Client: The target is the PDZ domain of rat synaptopodin-2. Its site spans a strand, a neighbouring helix and the surrounding loops.

Target sequence: FICISMTGGAPWGFRLQGGKEEKQPLQVAKIRSQSKASDSGLCVGDEVVSINGNPCADLTYPEVIKLMESITDSLHLLIKRPT

Starting nanobody: EVQLVESGGGVVQPGGSLRLSCAASGFTINRALMYWYRQAAGIERELIASINSEGTIYYVDSVKGRFTISRDNSENTMYLQMNSLRAEDTGLYYCAKLSLVVDRNGIIDFDTGVVWGQGTLVTVSS

Modelled complex:
Amino acid sequence: FICISMTGGAPWGFRLQGGKEEKQPLQVAKIRSQSKASDSGLCVGDEVVSINGNPCADLTYPEVIKLMESITDSLHLLIKRPT
Amino acid sequence: EVQLVESGGGVVQPGGSLRLSCAASGFTINRALMYWYRQAAGIERELIASINSEGTIYYVDSVKGRFTISRDNSENTMYLQMNSLRAEDTGLYYCAKLSLVVDRNGIIDFDTGVVWGQGTLVTVSS
């Protein structure tokens, strides 16, 4: 597992795909160059395991959005990176 | 349809006070994550304060104790009370709303989901 940290608030500069509704892990689909996400070391294909200490595997899309809307300054992702 | 209009900027001496307003339309302000950002000349926009739907407030260290974020749900308006102003507080102040969506392809976008106002200029000079 790798811990990725971003500060300074939204926009963070990345997109996720998959999730509970798709019966797939949440994975990074896109990272905008010269963004907070790009500067953090986050990579396309990283599986997001938790967001600010909140496990993501059982979160629906509305629950992921609600969690992200609670996060003001600092975003901390726990990710798995494929070997 | 979602619109944010800032007002209350002006010229003030160091140590002075201003109150900024952000009038919102197209949504209910107390159900959204709202931000104040500022932009000084030659610098990127900096998050300075935020308030979420649960009332949780964040301030950047440089404004803690001097600035107070609040909202008035009956007027659908967010405020930033700025006290003890300093020359380094000079800049264009924006309110912003987080609008996160899942698109029709199941993509959750954390890149383009911020709606901005036009900004109100604050100048602190002696």

Consultant: The structures and outcomes here all come from computation, with nothing measured. Numbering runs sequentially along each chain, without an antibody scheme. Each round mutates the working design, meaning the best nanobody so far, and is compared with it.

Client: Round one is L33K in CDR1, where Leu33 rests against target Glu69. What happens?

Consultant: It is predicted to be neutral, so leucine stays. Lysine hydrogen-bonds to the target's Thr72 and Ile71 backbone, perhaps an even trade for the lost packing.

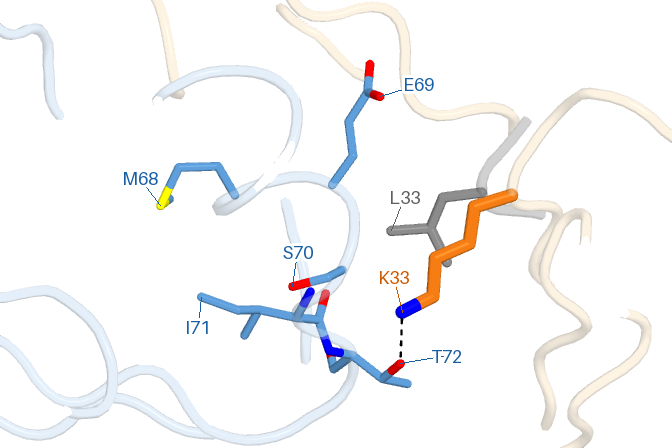
L33K near target Glu69, Ile71 and Thr72, with the old side chain gray, the new one orange and target residues blue. Throughout, dashed lines are the polar contacts of just the one model drawn; some don't hold up in repeat predictions, and the text doesn't count them.

Client: And Y35Q+Y58M+V102I, one in each CDR? Tyr35 grazes target Ala10 and Thr72, Tyr58 contacts target Thr72 and Asp73, and Val102 meets target Tyr61 and Ile65.

Consultant: That ranks worse and is dropped. No reliable pose emerges, so contacts cannot explain why.

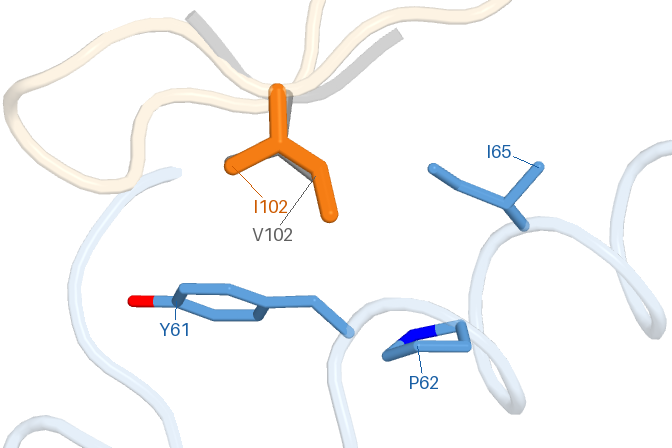
V102I beside target Tyr61, Pro62 and Ile65.

Client: What about F110L+D111E in CDR3? Phe110 lies against target Phe14, Leu16 and Met68, with backbone bonds to Trp12, Gly13 and Phe14. Asp111 touches target Gly13 and salt-bridges Arg32.

Consultant: Predicted affinity increases greatly, making this the working design. Leu110 preserves those contacts. Glu111 adds salt bridges to target Arg15 and Lys30 and a backbone bond to Phe14. Its longer side chain probably reaches more of this basic patch, though neither mutation is tested alone.

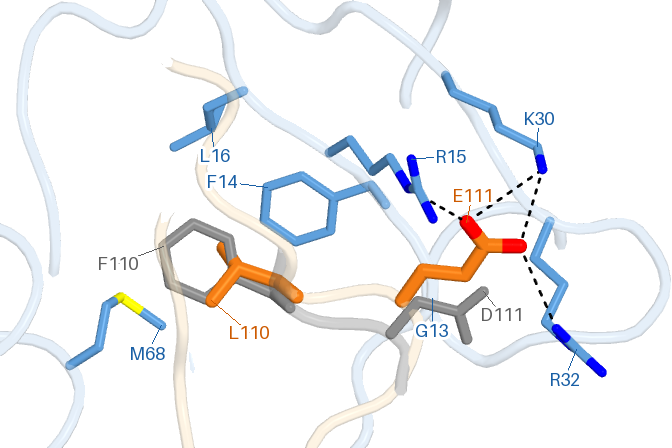
F110L+D111E among target Phe14, Arg15, Leu16, Lys30, Arg32 and Met68.

Client: Next is T56Q+Y58W+L100W. In CDR2, Thr56 touches target Thr72 and Tyr58 target Asp73; CDR3's Leu100 sits against target Ile65 and Met68.

Consultant: It ranks far lower and is discarded. The complex cannot be modelled confidently. Every replacement is larger, so crowding is plausible.

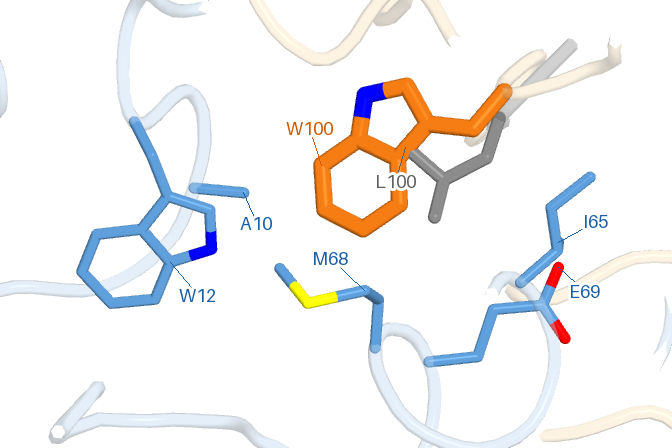
L100W near target Trp12, Ile65, Met68 and Glu69.

Client: How does I108T+L110V fare? Ile108 pairs backbones with target Leu16 and contacts Tyr61 and Val64, while Leu110 nestles among target Phe14, Leu16 and Met68.

Consultant: Predicted affinity is much lower, so neither is kept. Both positions lose their backbone bonds, leaving Thr108 against target Tyr61 and Val110 against target Leu16. Smaller side chains may anchor the loop too poorly to hold the strand pairing.

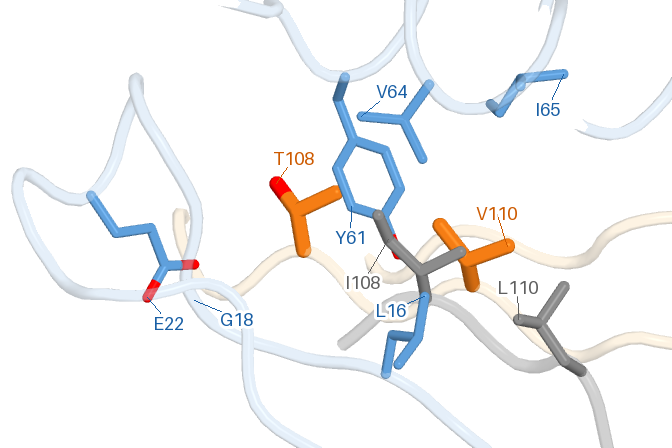
I108T+L110V near target Leu16, Tyr61 and Val64, with the old binder overlaid on the new pose.

Client: And V102W+I108F+V114L, all in CDR3? Val102 meets target Tyr61 and Ile65, Ile108 target Tyr61 and Val64, and Val114 target Ala10 and Pro11.

Consultant: The set is predicted to be strongly deleterious and is dropped. There is no dependable pose, so excess bulk is only a guess.

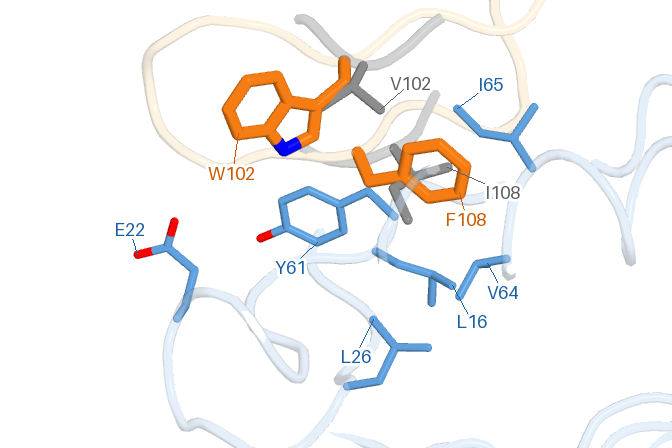
V102W+I108F around target Leu16, Tyr61, Val64 and Ile65.

Client: Round seven is S53A+T112N. Ser53 in CDR2 has no lasting target contact, and Thr112 in CDR3 just brushes target Arg32.

Consultant: This ranks better and becomes the working design. Ala53 still lacks a steady contact, and Asn112 only skims target Pro11, Arg15 and Arg32. These contacts do not explain the gain.

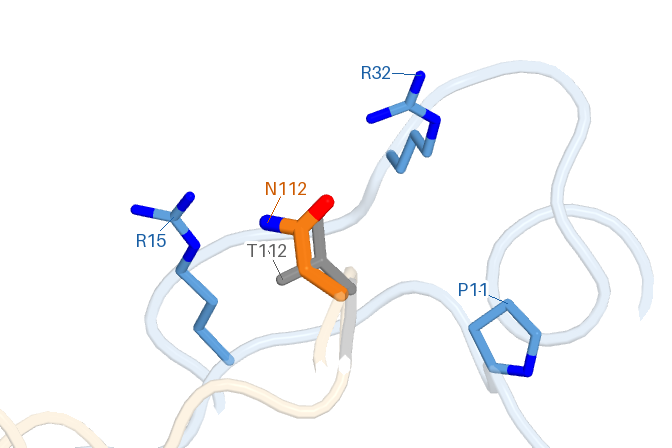
T112N near target Pro11, Arg15 and Arg32.

Client: What of S50H+L98T+V101M? CDR2's Ser50 hydrogen-bonds to the target's Thr72 backbone. In CDR3, Leu98 leans on target Glu69 and Val101 grazes target Ile65.

Consultant: Predicted affinity decreases sharply, and the working design stands. The binder's placement is uncertain. Histidine may be too large for position 50, but the other mutations could contribute.

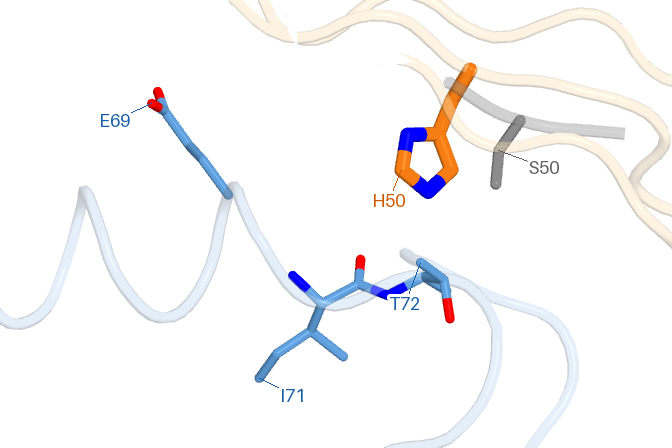
S50H beside target Glu69, Ile71 and Thr72.

Client: Then N52Q+L98I+E111Q? CDR2's Asn52 bonds to the target's Ser70 backbone, Leu98 contacts target Glu69, and Glu111 salt-bridges target Arg15, Lys30 and Arg32.

Consultant: It ranks far worse and is set aside, with no trustworthy pose. Removing the charge facing that basic patch is a plausible cause, though not an isolated one.

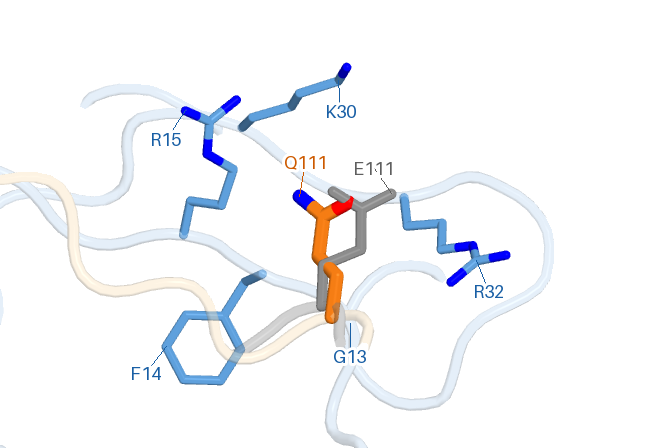
E111Q among target Arg15, Lys30 and Arg32.

Client: How about L110S alone, replacing the leucine against target Phe14, Leu16 and Met68?

Consultant: Predicted affinity is lower, so leucine stays. Serine keeps backbone bonds to target Gly13 and Phe14 and adds a hydrogen bond to the Phe14 backbone, but loses the packing. A polar bond apparently cannot replace filling this hydrophobic pocket.

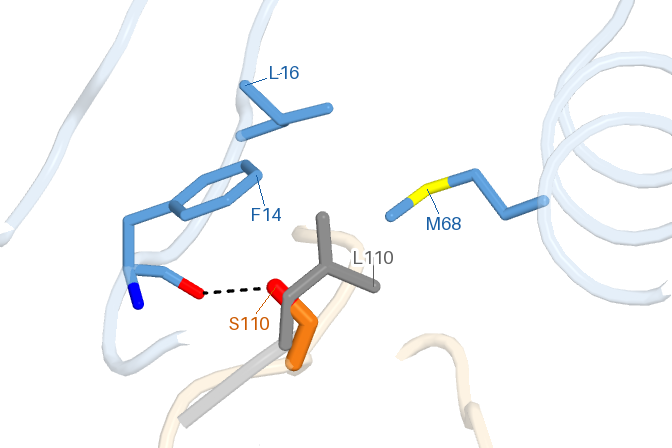
L110S facing target Phe14, Leu16 and Met68.

Client: Round eleven is I107T. This CDR3 isoleucine lies across target Arg15 and Gln17.

Consultant: The mutation is predicted to be beneficial and is carried forward. Thr107 touches the target only lightly, but binder Asp103 gains a salt bridge to target Arg15, and binder Gly106 a backbone hydrogen bond to target Tyr61. A smaller, polar residue may let the loop settle against this polar surface.

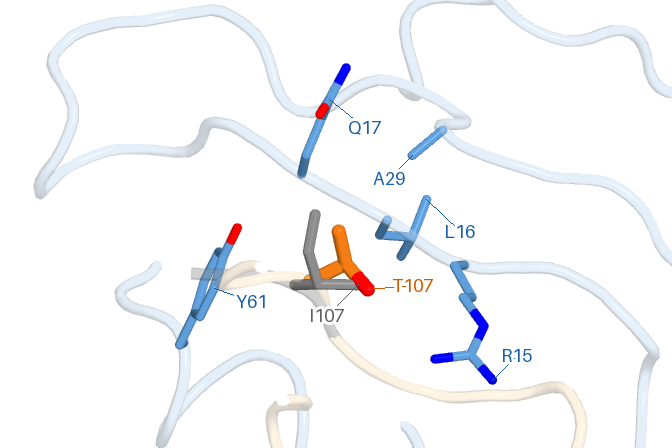
I107T near target Arg15, Gln17, Ala29 and Tyr61.

Client: And V102T+D109S+L110D? Val102 touches target Tyr61, Asp109 salt-bridges target Arg15, and Leu110 occupies the pocket.

Consultant: That ranks much lower and is not kept. Thr102 still meets target Tyr61, but Ser109 loses the salt bridge, and Asp110 loses both packing and backbone bonds. The cost of burying a charge probably contributes.

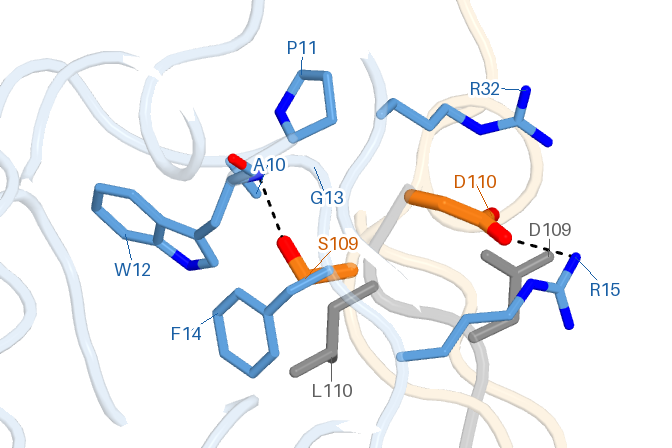
D109S+L110D near target Gly13, Phe14, Arg15 and Arg32.

Client: What does L100D do? Leu100 now contacts the target helix at Ile65, Met68 and Glu69, its backbone bonding to that glutamate.

Consultant: Predicted affinity decreases steeply, so the working design is unchanged. No convincing pose results. Aspartate probably suits neither the hydrophobic surface nor the nearby negative charge.

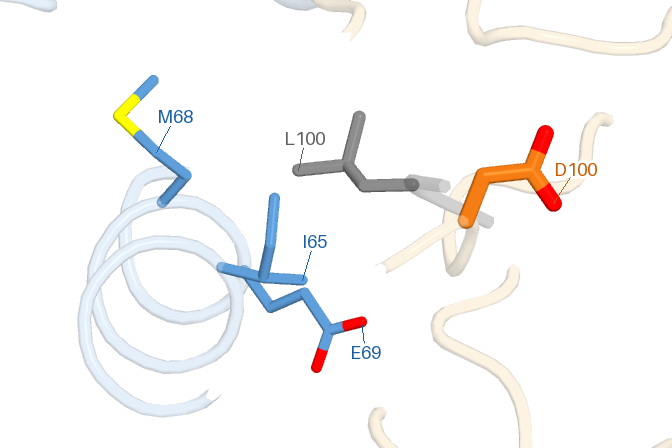
L100D beside target Ile65, Met68 and Glu69.

Client: And S50L? Ser50 sits against target Thr72 and hydrogen-bonds to its backbone.

Consultant: It is predicted to be highly deleterious, and serine stays. Leucine still touches target Thr72 but cannot make that bond, and binder Leu33 and Tyr35 lose contacts too. This spot seems to need a small polar residue, consistent with the round containing S50H.

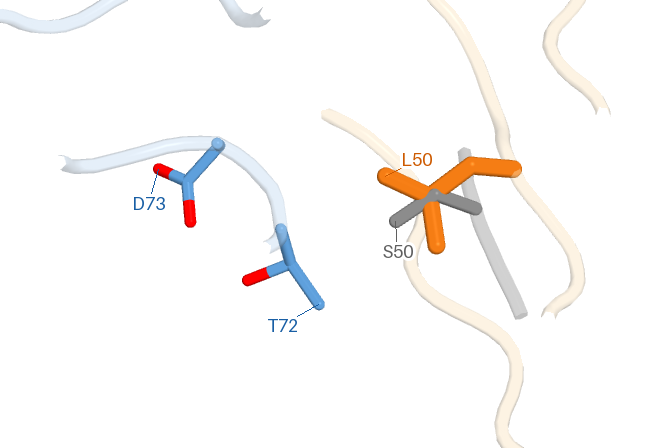
S50L next to target Thr72 and Asp73.

Client: Next is T56D+L100I+G113S. Thr56 contacts target Thr72, Leu100 meets target Ile65, Met68 and Glu69, and CDR3's Gly113 has no stable contact.

Consultant: Predicted affinity is higher, and all three join the working design. Ile100 keeps target Ile65 and Met68 but loses Glu69. Asp56 brushes target Thr72, Ser113 skims target Ala10 and Pro11, and binder Tyr35 gains packing against that alanine. Isoleucine probably preserves the hydrophobic fit, but the source of the gain is unclear.

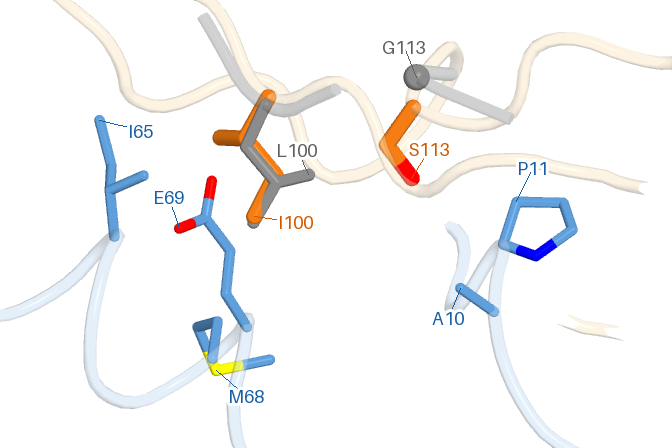
L100I+G113S near target Ala10, Pro11, Ile65 and Met68.

Client: What about I108V+L110P+E111D? All three original residues pair backbones with the target strand. Ile108 also contacts target Tyr61 and Val64, Leu110 the pocket, and Glu111 the basic patch.

Consultant: It ranks far worse and is discarded. Val108 loses target Val64, Pro110 loses its backbone bonds and target Leu16, and Asp111 salt-bridges only target Arg32. Proline lacks an amide hydrogen and may disrupt the pairing, though its share is unknown.

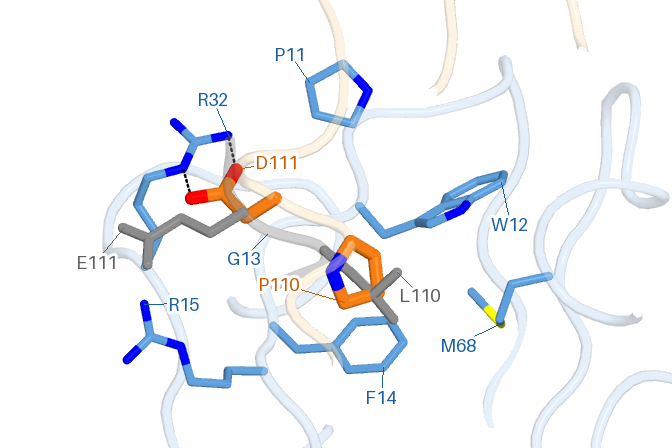
L110P+E111D among target Gly13, Phe14, Arg15, Arg32 and Met68.

Client: And E111D+N112D? Glu111 bridges target Arg15, Lys30 and Arg32, while Asn112 grazes those arginines.

Consultant: The pair ranks lower and is dropped. Asp111 keeps the backbone bond to target Phe14 and the Arg32 salt bridge but loses Arg15 and Lys30, while Asp112 makes no lasting contact. Reach seems to matter more than added negative charge, although the two effects are not separated.

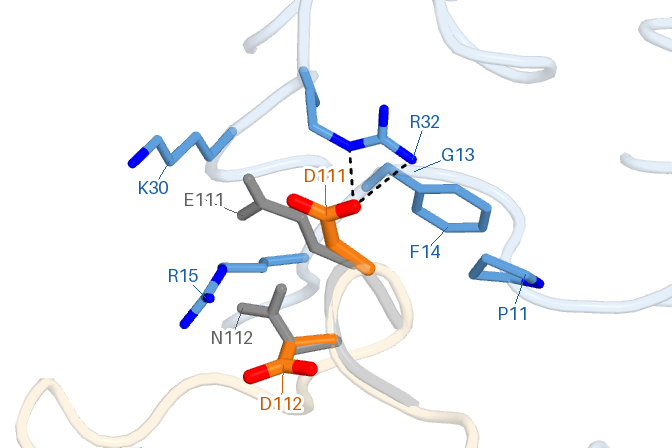
E111D+N112D near target Phe14, Arg15, Lys30 and Arg32.

Client: Which design ranks highest overall?

Consultant: The one carrying S53A+T56D+L100I+I107T+F110L+D111E+T112N+G113S. It ranks far better than the start, and its interface is modelled with confidence.

Its sequence: EVQLVESGGGVVQPGGSLRLSCAASGFTINRALMYWYRQAAGIERELIASINAEGDIYYVDSVKGRFTISRDNSENTMYLQMNSLRAEDTGLYYCAKLSIVVDRNGTIDLENSVVWGQGTLVTVSS

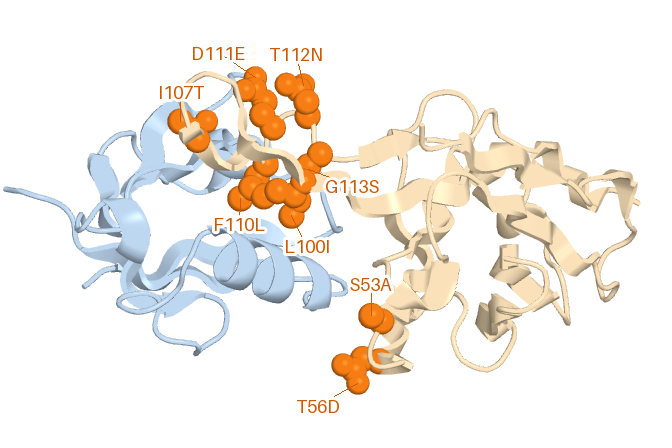
The whole final complex, with the target pale blue, the binder pale orange and side chains differing from the start as orange spheres.

Client: So what does this target want from a binder?

Consultant: The predictions favor a CDR3 that pairs with the target strand through the backbones of binder positions 108, 110 and 111. They favor medium-sized hydrophobic side chains alongside: Leu110 among target Phe14, Leu16 and Met68, Ile108 against target Tyr61 and Val64, and isoleucine or leucine at binder position 100 on the helix.

The basic patch formed by target Arg15, Lys30 and Arg32 appears best served by binder Glu111, supported by Asp103 and Asp109. Small polar residues are preferred at binder positions 50 and 107, serine and threonine respectively.

Single mutations argue against serine at binder position 110, aspartate at 100 and leucine at 50. With less certainty, the combined mutations argue against shortening or neutralizing Glu111, shrinking Ile108, placing valine, proline or aspartate at 110, and crowding the target helix with large aromatics.